Fitting an antibody to the helical face of a bacterial antitoxin

The surface our binder covers is almost entirely helical. It belongs to a bacterial antitoxin, possibly a single domain of it, and it is crowded with charge: lysines and arginines lie among aspartates and a glutamate, along with a few small residues and a tryptophan from a loop.

The target sequence is: MGYYKTIEGKKYDGELLDHAEKMTSGSGDGRISMADAEKLIKAVKDGDSYTDIEKDSVSYIRKNYKWTDAADEWFRAEVKKWAATK

The binder is an antibody Fv, which starts as: VH: QVQLVQSGAEVKKPGASVKVSCKASGYTFTNYNINWVRQAPGQGLEWMGWINPKSGNTNYAQKVQGRVTMTADTSTSTAYMDLRSLRSDDTAVYYCARGSPKRTTYSYVDFSVWGQGTTVTVSS VL: DIVMTQTPLSLSVTPGQPASISCKSSQSQLENFANADEYWYLQKPGQPPQLLIYEFFVRASGVPDRFSGSGSGTDFTLKISRVEAEDVGIYYCMQGYKNRVTFGQGTKVEIK

Predicted complex (target, then binder):
């Protein structure tokens, strides 16, 4: 990995943030869809650990991007279930 | 810098009403819900409800439903909590707190900014 | 009605030693748990509460890394790896679900 973004002095996973930006800047309604959420969850799980940087990045994306209700509920539940196994 | 500044201490008799103010500064007032939390002497924290300053929508805890009104004045960036028909067990420190920005269906309740507290004493 | 139960209610710790506080939600259905968010706050003497840990066990800005949160099912834990004098106060867990909030009863942490 090794790609980070720094926002207000805090490091984030650059690839995760780029995904969120791409998912909300196209011709859609500017919201992270169910399909987008599924892609994000795969990227979060890719390293087989839930690092502090990934935790901060997931929280940032949930707070600073728009989501469909279904995607938000599903993504939140999936991250929470996965984090509980670590 | 983000601040919530509350009105001063109040002493009231049972049956009266109290209105506590919470003035916000350092951020866009209409982008965040304002939550109210109280703490009776020697007791824990008790959530009372929230207001969305942009829409005026509110959500009240069942224990205070029917006795509380939460309002917001966007021209002064001030939220208000009006509690009526006061009882002695309403004696508490009342806090306002700001959550995360409103999104979709859920309001975040990660209260990162709190007011200093307003002591309300209800005694005969 | 959701009840958040903290254990212990009081904790006296030698400086430099670890501390652990547990919180259990009466929310028993897995679906409701999956949709709830968990938080930890510290209220230092004479101060308003301050946020320590929020959703998915993320430390709030400025919170030292000696504080950590974890959880499984309806059970959540705050750990302090080495308690310092500035950590004295009352710790509250909190659960948020569909715009409603419930606090635990609090755990008082003192230095021995």
């Amino acid at each position: 990995m090794g790609y980070y973004k720094t926002i207000e002095g805090k490091k984030y996973d650059g690839e995760l943030l780029d995904h969120a930006e791409k998912m909300t800047s196209g011709s859609g309604d500017g919201r992270i869809s169910m399909a987008d959420a599924e892609k994000l969850i795969k990227a979060v799980k890719d390293g087989d650990s839930y690092t502090d940087i990934e935790k901060d990045s997931v929280s940032y994306i949930r707070k600073n991007y728009k989501w469909t209700d279904a995607a938000d509920e599903w993504f939140r539940a999936e991250v929470k279930k996965w984090a509980a196994t670590k | 810098q983000v601040q919530l500044v509350q009105s001063g201490a109040e002493v009231k008799k049972p049956g009266a009403s109290v209105k506590v103010s919470c003035k916000a500064s350092g951020y866009t007032f209409t982008n965040y819900n304002i939550n109210w939390v109280r703490q009776a002497p020697g007791q824990g924290l008790e959530w009372m409800g929230w207001i969305n300053p942009k829409s005026g929508n509110t959500n009240y805890a069942q224990k205070v439903q029917g006795r509380v009104t939460m309002t917001a004045d966007t021209s002064t960036s001030t939220a208000y909590m009006d509690l009526r028909s006061l009882r002695s067990d309403d004696t508490a420190v009342y806090y306002c707190a700001r959550g995360s920005p409103k999104r979709t269906t859920y309001s975040y309740v990660d209260f990162s900014v709190w007011g200093q507290g307003t002591t309300v004493t209800v005694s005969s | 009605d959701i009840v958040m139960t903290q254990t212990p209610l009081s904790l006296s710790v030698t400086p430099g030693q670890p501390a652990s506080i547990s919180c259990k939600s009466s929310q028993s259905q897995l679906e409701n748990f999956a949709n709830a968010d968990e938080y930890w706050y510290l209220q230092k003497p004479g101060q308003p509460p301050q946020l320590l840990i929020y959703e998915f066990f993320v430390r709030a800005s400025g919170v030292p890394d000696r504080f950590s949160g974890s959880g499984s099912g309806t059970d959540f834990t705050l750990k302090i790896s080495r308690v310092e004098a500035e950590d004295v106060g009352i710790y509250y867990c909190m659960q948020g679900y569909k715009n409603r909030v419930t606090f635990g009863q609090g755990t008082k942490v003192e230095i021995k």

Binder residues carry H: for the heavy chain or L: for the light chain, and target residues have no prefix. Numbering runs sequentially along each chain rather than by an antibody scheme. All structures and binding effects here are computed, not measured.

The starting design is the current lead, and its placement on the target is too uncertain to assign contacts. What happens with H:T104→R + L:A34→E + L:E55→F, which alters charges in CDR-H3, CDR-L1 and CDR-L2? Predicted binding stays about level, and the swaps are dropped. In this mutant, H:R104 forms a salt bridge with D72 but sits near the like charges of R62 and R76. L:F55 rests against S59, R62 and K63, while L:E34 grazes K80. Attraction and repulsion may roughly cancel.

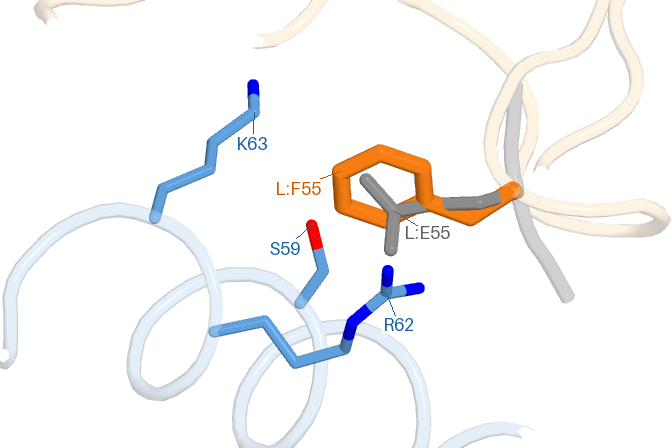
L:E55→F beside S59, R62 and K63, with the old side chain gray, the new one orange and target residues blue. In every panel, a dashed line is a polar contact in that particular model; only those that persist from model to model count as bonds in the text.

Would H:T105→N + L:F33→Y, an amide in CDR-H3 and an added hydroxyl in CDR-L1, make a difference? The prediction hardly moves. Neither the old nor the new residues can be placed reliably against the target, so the starting design stays.

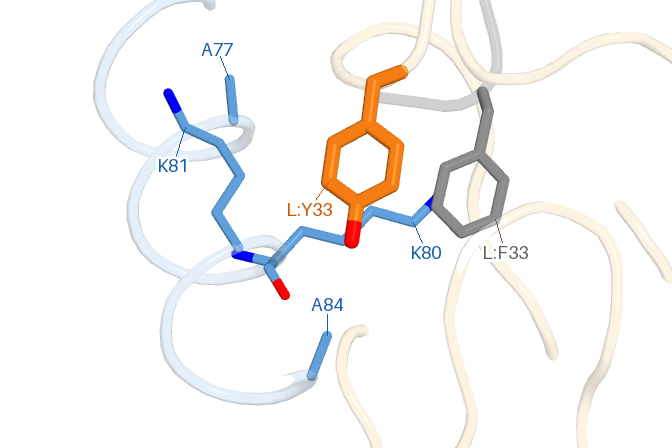
L:F33→Y with target residues A77, K80, K81 and A84.

How about H:Y106→L alone, trading an aromatic ring in CDR-H3 for a smaller aliphatic side chain? Again there is no appreciable predicted change. The binding position remains unresolved, and the tyrosine is kept.

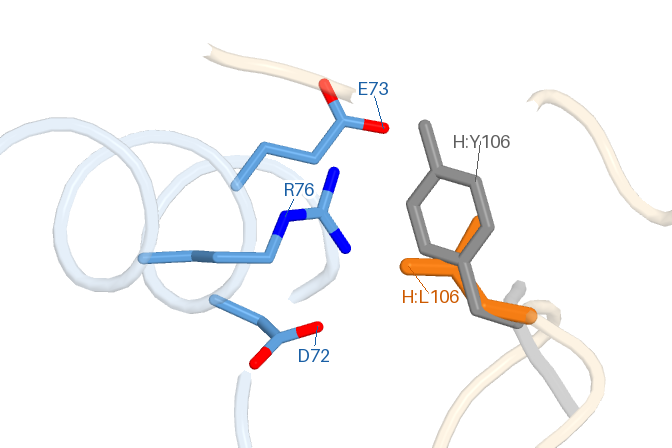
H:Y106→L shown with D72, E73 and R76.

Suppose CDR-L1, still without known partners, becomes more acidic overall through L:A34→E + L:A36→D + L:E38→Q. How does the target respond? With a predicted loss, so the mutant is set aside. It has no dependable placement either, which leaves no contacts to explain the result.

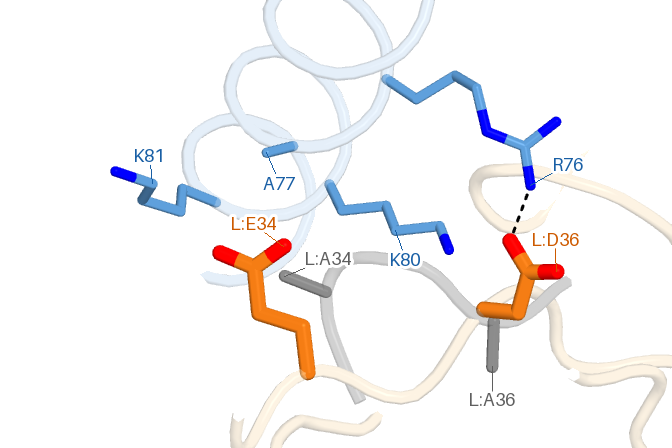
L:A34→E + L:A36→D with R76, A77, K80 and K81.

What of L:N35→H + L:G96→N, which puts an imidazole ring in CDR-L1 and gives a CDR-L3 glycine a side chain? This brings a predicted gain, and the mutant becomes the current lead. We can now read its interface: L:H35 forms a hydrogen bond with E73, while L:N96 has no consistent partner on the target. The histidine may help locate its loop, and the asparagine may restrict a flexible backbone, but we cannot divide the credit between them.

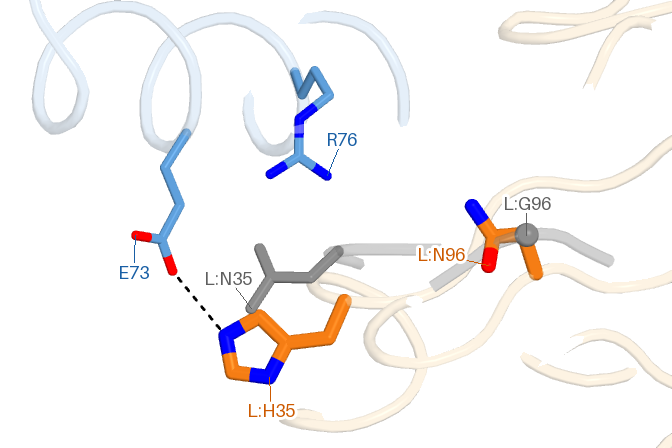
L:N35→H + L:G96→N with E73 and R76.

In the current lead, H:Y106 lies against R76, the framework residue L:Y54 touches and hydrogen-bonds to S59, and L:E31 in CDR-L1 makes no lasting contact. What would you expect from H:Y106→L + L:E31→K + L:Y54→I? The result is a predicted loss, and none of the swaps is kept. H:L106 only brushes R62, D72 and R76, L:I54 skims S59 and K63, and L:K31 finds no partner. Elsewhere, L:D37 and L:E55 gain salt bridges to R62, but H:Y108, L:F33 and L:F56 each lose some packing. The broad tyrosine rings may seat the interface better than branched side chains do.

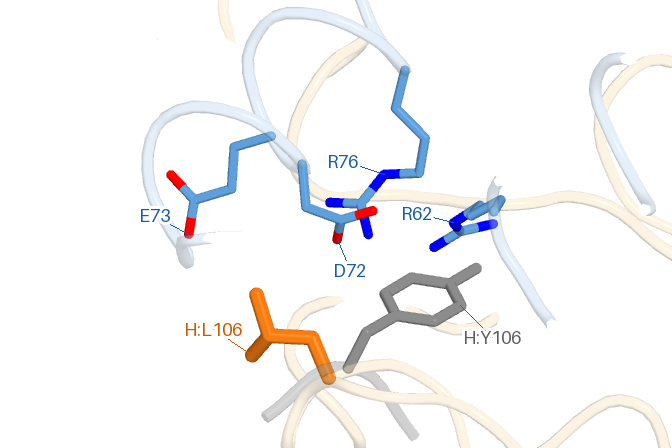
H:Y106→L with R62, D72, E73 and R76.

L:F33 leans on K80 and K81. Does a hydroxyl matter here when L:F33→Y is made alone? Predicted binding is essentially unchanged, so phenylalanine stays. The tyrosine keeps both lysines and reaches A77, and the backbone of L:A34 gains a hydrogen bond to R76. Extra contacts in a model need not add up to a better design.

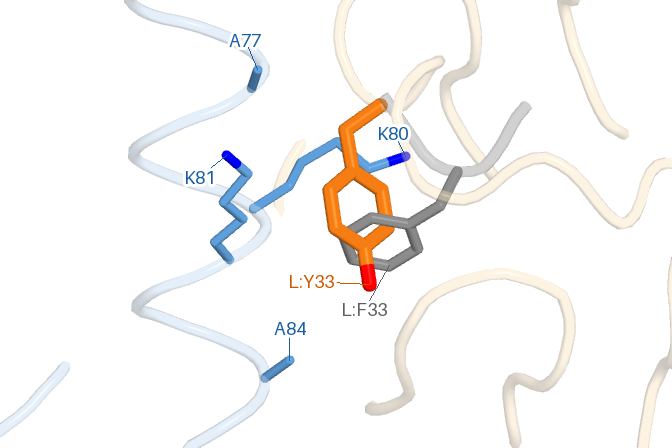
L:F33→Y alongside A77, K80, K81 and A84.

H:S100 in CDR-H3 nestles against K63 and hydrogen-bonds to it, while L:R59 in CDR-L2 forms a salt bridge with D52. How does H:S100→N + L:R59→K fare, preserving polarity at one site and charge at the other? It suffers a large predicted loss and is discarded. The binder no longer settles into a clear position. Asparagine may be too bulky for the serine's place, or lysine may miss the geometry of arginine's salt bridge; either swap could be responsible.

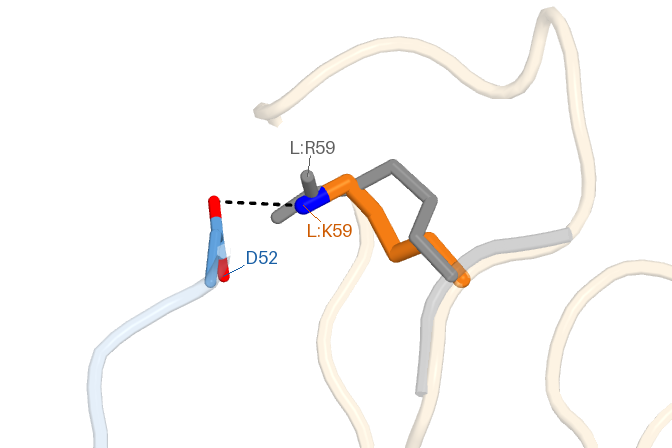
L:R59→K with target residue D52.

H:N33 in CDR-H1 has no regular contact, H:T105 lightly touches D69, and the backbone of L:A36 hydrogen-bonds to K80. Where does H:N33→I + H:T105→R + L:A36→I take us? To a large predicted loss, leaving the current lead in place. An arginine near D69 sounds attractive, but the mutant has no trustworthy placement in which to look for that pairing. Added bulk at H:T105 or L:A36 may obstruct a close approach.

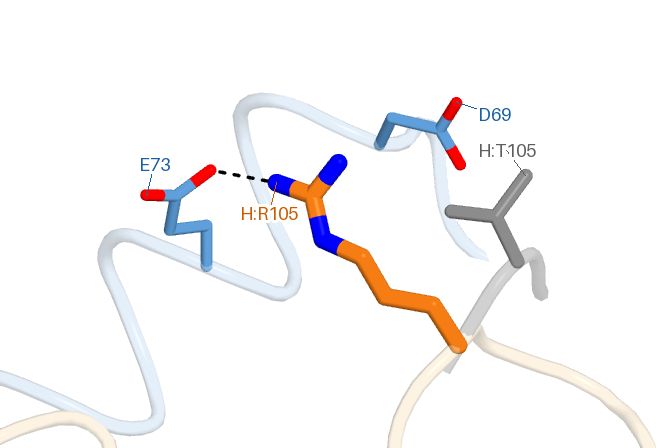
H:T105→R with D69 and E73.

Return to L:F33, resting on K80 and K81. What does the smaller, more polar ring of L:F33→H do? The prediction is about the same, and the swap is not adopted. The histidine makes no persistent target contact, which suggests that the phenylalanine's packing contributes little in this design.

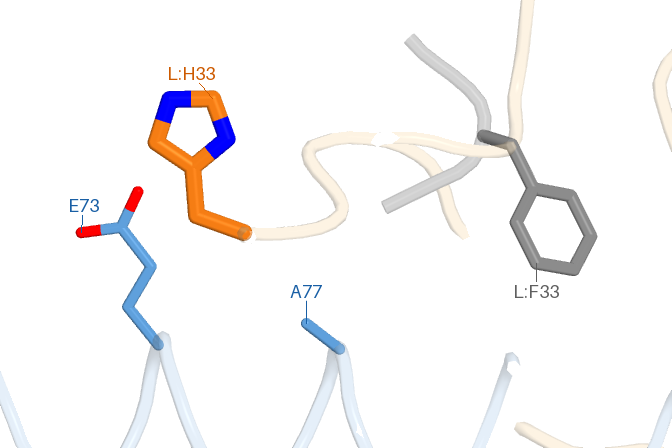
L:F33→H with E73 and A77, the old binder laid onto the new pose.

Nearby, L:D37 in CDR-L1 forms salt bridges with R76 and K80, and L:F56 in CDR-L2 sits among Y50, V58, R62, R76, V79 and K80. What if both change along with L:F33, as L:F33→E + L:D37→I + L:F56→T? The predicted loss is large, and the mutant is dropped. Its position on the target becomes uncertain. Since L:F33 tolerates other swaps, removing the salt bridges or the well-surrounded ring is the likelier cause, although none of these swaps is tested alone.

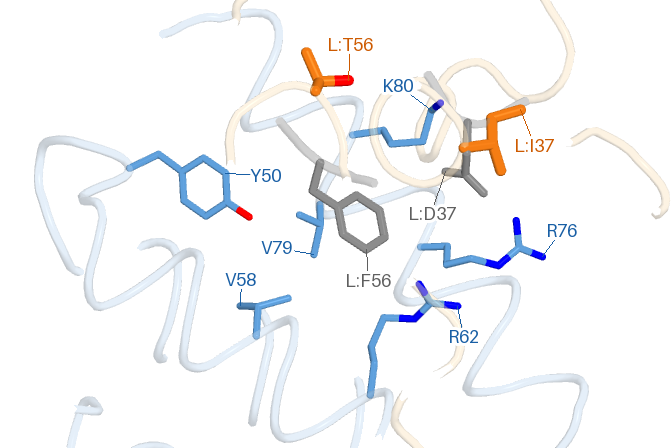
L:D37→I + L:F56→T with Y50, V58, R62, R76, V79 and K80, the mutant laid onto the earlier design's pose.

Take L:F33 on its lysines and L:D37 with its salt bridges again, and add L:F57, a CDR-L2 residue that just reaches K55. What comes of L:F33→Y + L:D37→E + L:F57→L? A predicted gain makes this the current lead. The longer L:E37 pairs with R62 instead, L:L57 packs against K55, and L:Y33 lies on K80 with a backbone hydrogen bond to it.

The neighbors shift too. L:A34 meets K81, L:E55 hydrogen-bonds to S59, L:H35 trades its bond to E73 for packing against A77, and L:F56 leaves Y50 and R62. Because L:F33→Y alone changes little, the benefit probably involves the other swaps, perhaps through this reseating of the light chain.

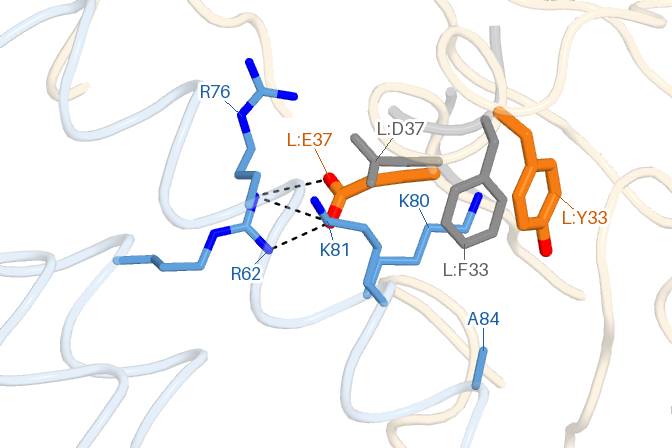
L:F33→Y + L:D37→E with R62, R76, K80, K81 and A84.

In CDR-H3, H:R103 lies along K63 and hydrogen-bonds to that residue's backbone, while H:Y106 still covers R76. How would you call H:R103→L + H:Y106→D? It gives a large predicted loss and goes no further. H:L103 only grazes K63 and N64, and H:D106 holds no contact despite its charge being opposite to that of R76. The unchanged H:T104 loses its hold on W67 and D72, so the disturbance seems to spread along the loop. New light-chain contacts with R76 and K63 do not make up for it.

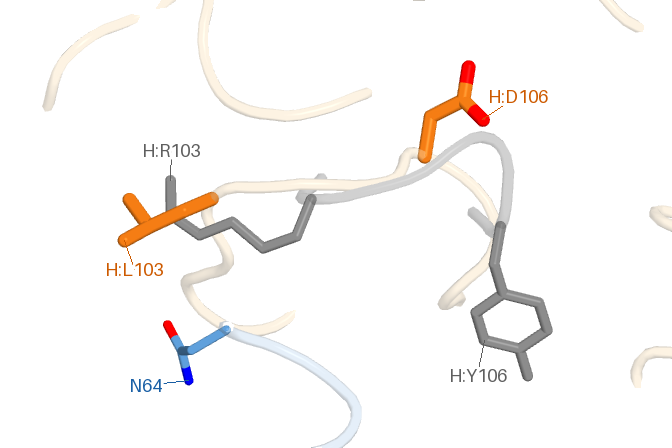
H:R103→L + H:Y106→D with N64, the old binder laid onto the new pose.

H:S107, in the same loop, has no stable contact with the target. What follows from H:S107→R? This swap alone causes a large predicted loss, so serine stays. With no reliable pose for the mutant, we can only infer a reason: a long, positive side chain may distort CDR-H3 or be repelled by the target's basic residues.

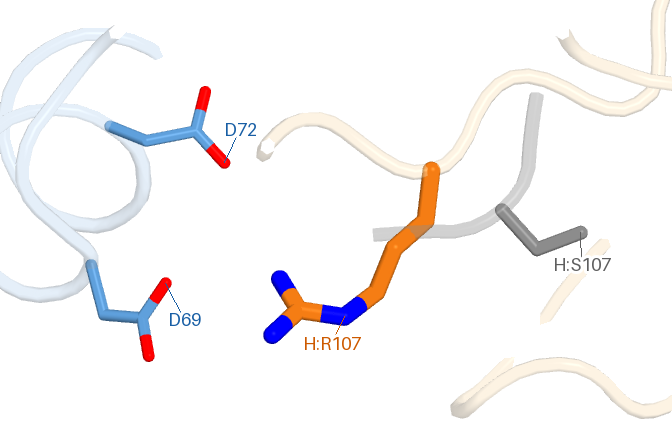
H:S107→R with D69 and D72.

Next door, H:Y108 rests on R62 and K63 and hydrogen-bonds to the backbone of R62, while H:R103 still holds K63. What if they exchange side chains, as H:R103→Y + H:Y108→R? There is a large predicted loss, and the current lead stands. The mutant cannot be placed with any certainty. An arginine in place of H:Y108 would face two positive residues, so repulsion is plausible, though losing H:R103 may matter as well.

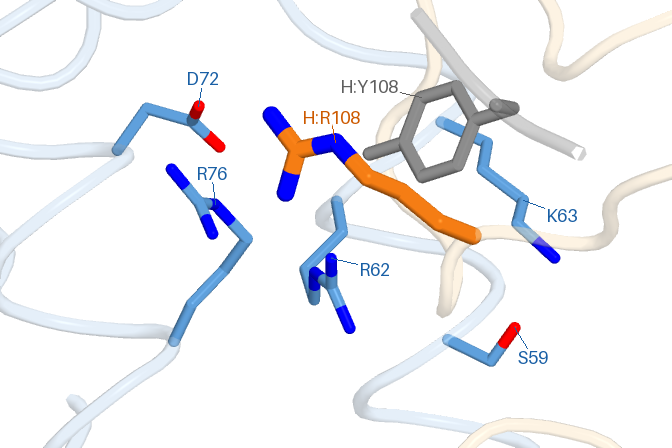
H:Y108→R with S59, R62, K63, D72 and R76, the mutant laid onto the earlier design's pose.

H:P101, also in CDR-H3, makes only glancing contact with K63. What is your guess for H:P101→K? The answer is a predicted gain, and this mutant takes over as the current lead. The lysine has no steady partner on the target, so direct contacts do not explain it. Removing proline's backbone constraint may let the loop sit more comfortably.

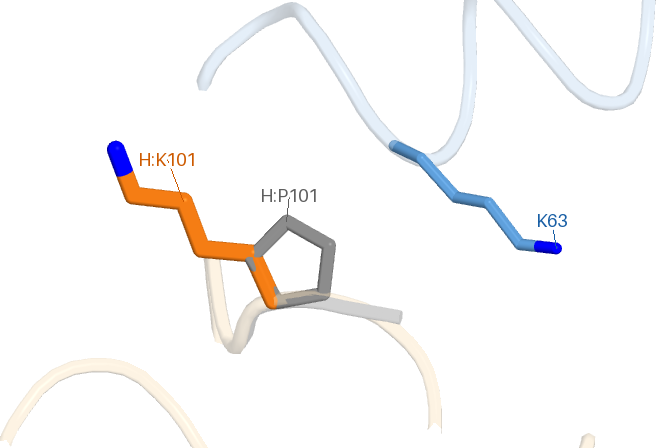
H:P101→K with target residue K63.

H:T104 fits against W67 and D72 and hydrogen-bonds to the aspartate, whereas H:S107 and L:E31 remain without regular partners. How does H:T104→I + H:S107→R + L:E31→K turn out? It shows a large predicted loss and is not kept. Its placement is unresolved. Isoleucine lacks the hydroxyl that bonds to D72, but H:S107→R is damaging by itself and could account for the whole result.

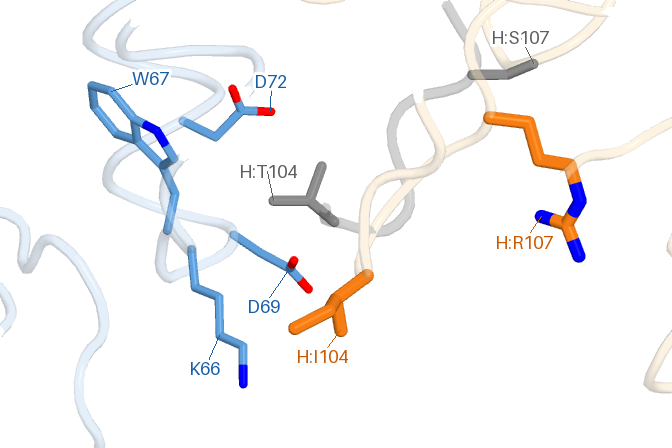
H:T104→I + H:S107→R with K66, W67, D69 and D72.

The best design overall therefore carries H:P101→K + L:F33→Y + L:N35→H + L:D37→E + L:F57→L + L:G96→N. It shows a large predicted gain over the start, and its interface is modelled with confidence.

Its sequence is: VH: QVQLVQSGAEVKKPGASVKVSCKASGYTFTNYNINWVRQAPGQGLEWMGWINPKSGNTNYAQKVQGRVTMTADTSTSTAYMDLRSLRSDDTAVYYCARGSKKRTTYSYVDFSVWGQGTTVTVSS VL: DIVMTQTPLSLSVTPGQPASISCKSSQSQLENYAHAEEYWYLQKPGQPPQLLIYEFLVRASGVPDRFSGSGSGTDFTLKISRVEAEDVGIYYCMQNYKNRVTFGQGTKVEIK

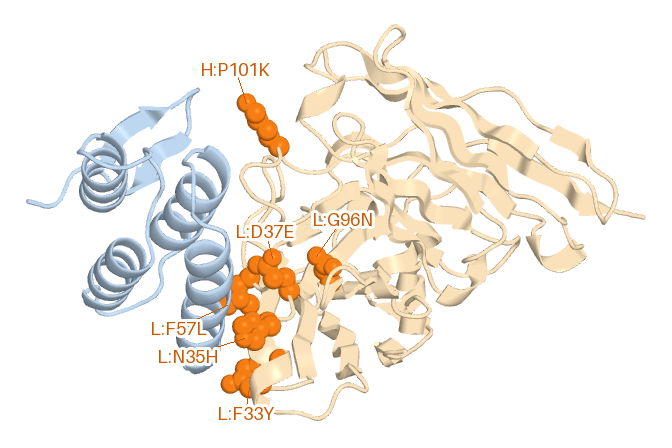
The whole final complex, with the target pale blue, the binder pale orange and the side chains that differ from the start as orange spheres.

So what does this target want from a binder? The predictions favor acidic side chains placed to meet its positive charges: L:E37 at R62, L:E55 at R62 and K63, H:D110 at K63, and L:E38 at K80. L:R59 supplies the opposite pairing with D52. Around these salt bridges, they favor rings lying against long basic side chains, with H:Y106 on R76, H:Y108 on K63, and L:F56 on K80 and the neighboring A83 and A84. L:Y54 hydrogen-bonds to S59, L:H35 covers E73 and A77, and L:L57 meets K55, while the site of L:Y33 accepts several kinds of ring.

In CDR-H3, the favored design keeps small hydroxyl-bearing residues, with H:S100 bonding to K63, H:T104 to D72 and H:T105 to D69, and it has lysine in place of H:P101. The clearest thing to avoid is arginine at H:S107. With less certainty, because those swaps come in groups, the predictions also argue against stripping away the rings at H:Y106, H:Y108, L:Y54 and L:F56, replacing H:R103, or enlarging H:S100 and L:A36. Adding acid indiscriminately brings no predicted benefit either: on this surface, a charge seems to help only where it also fits.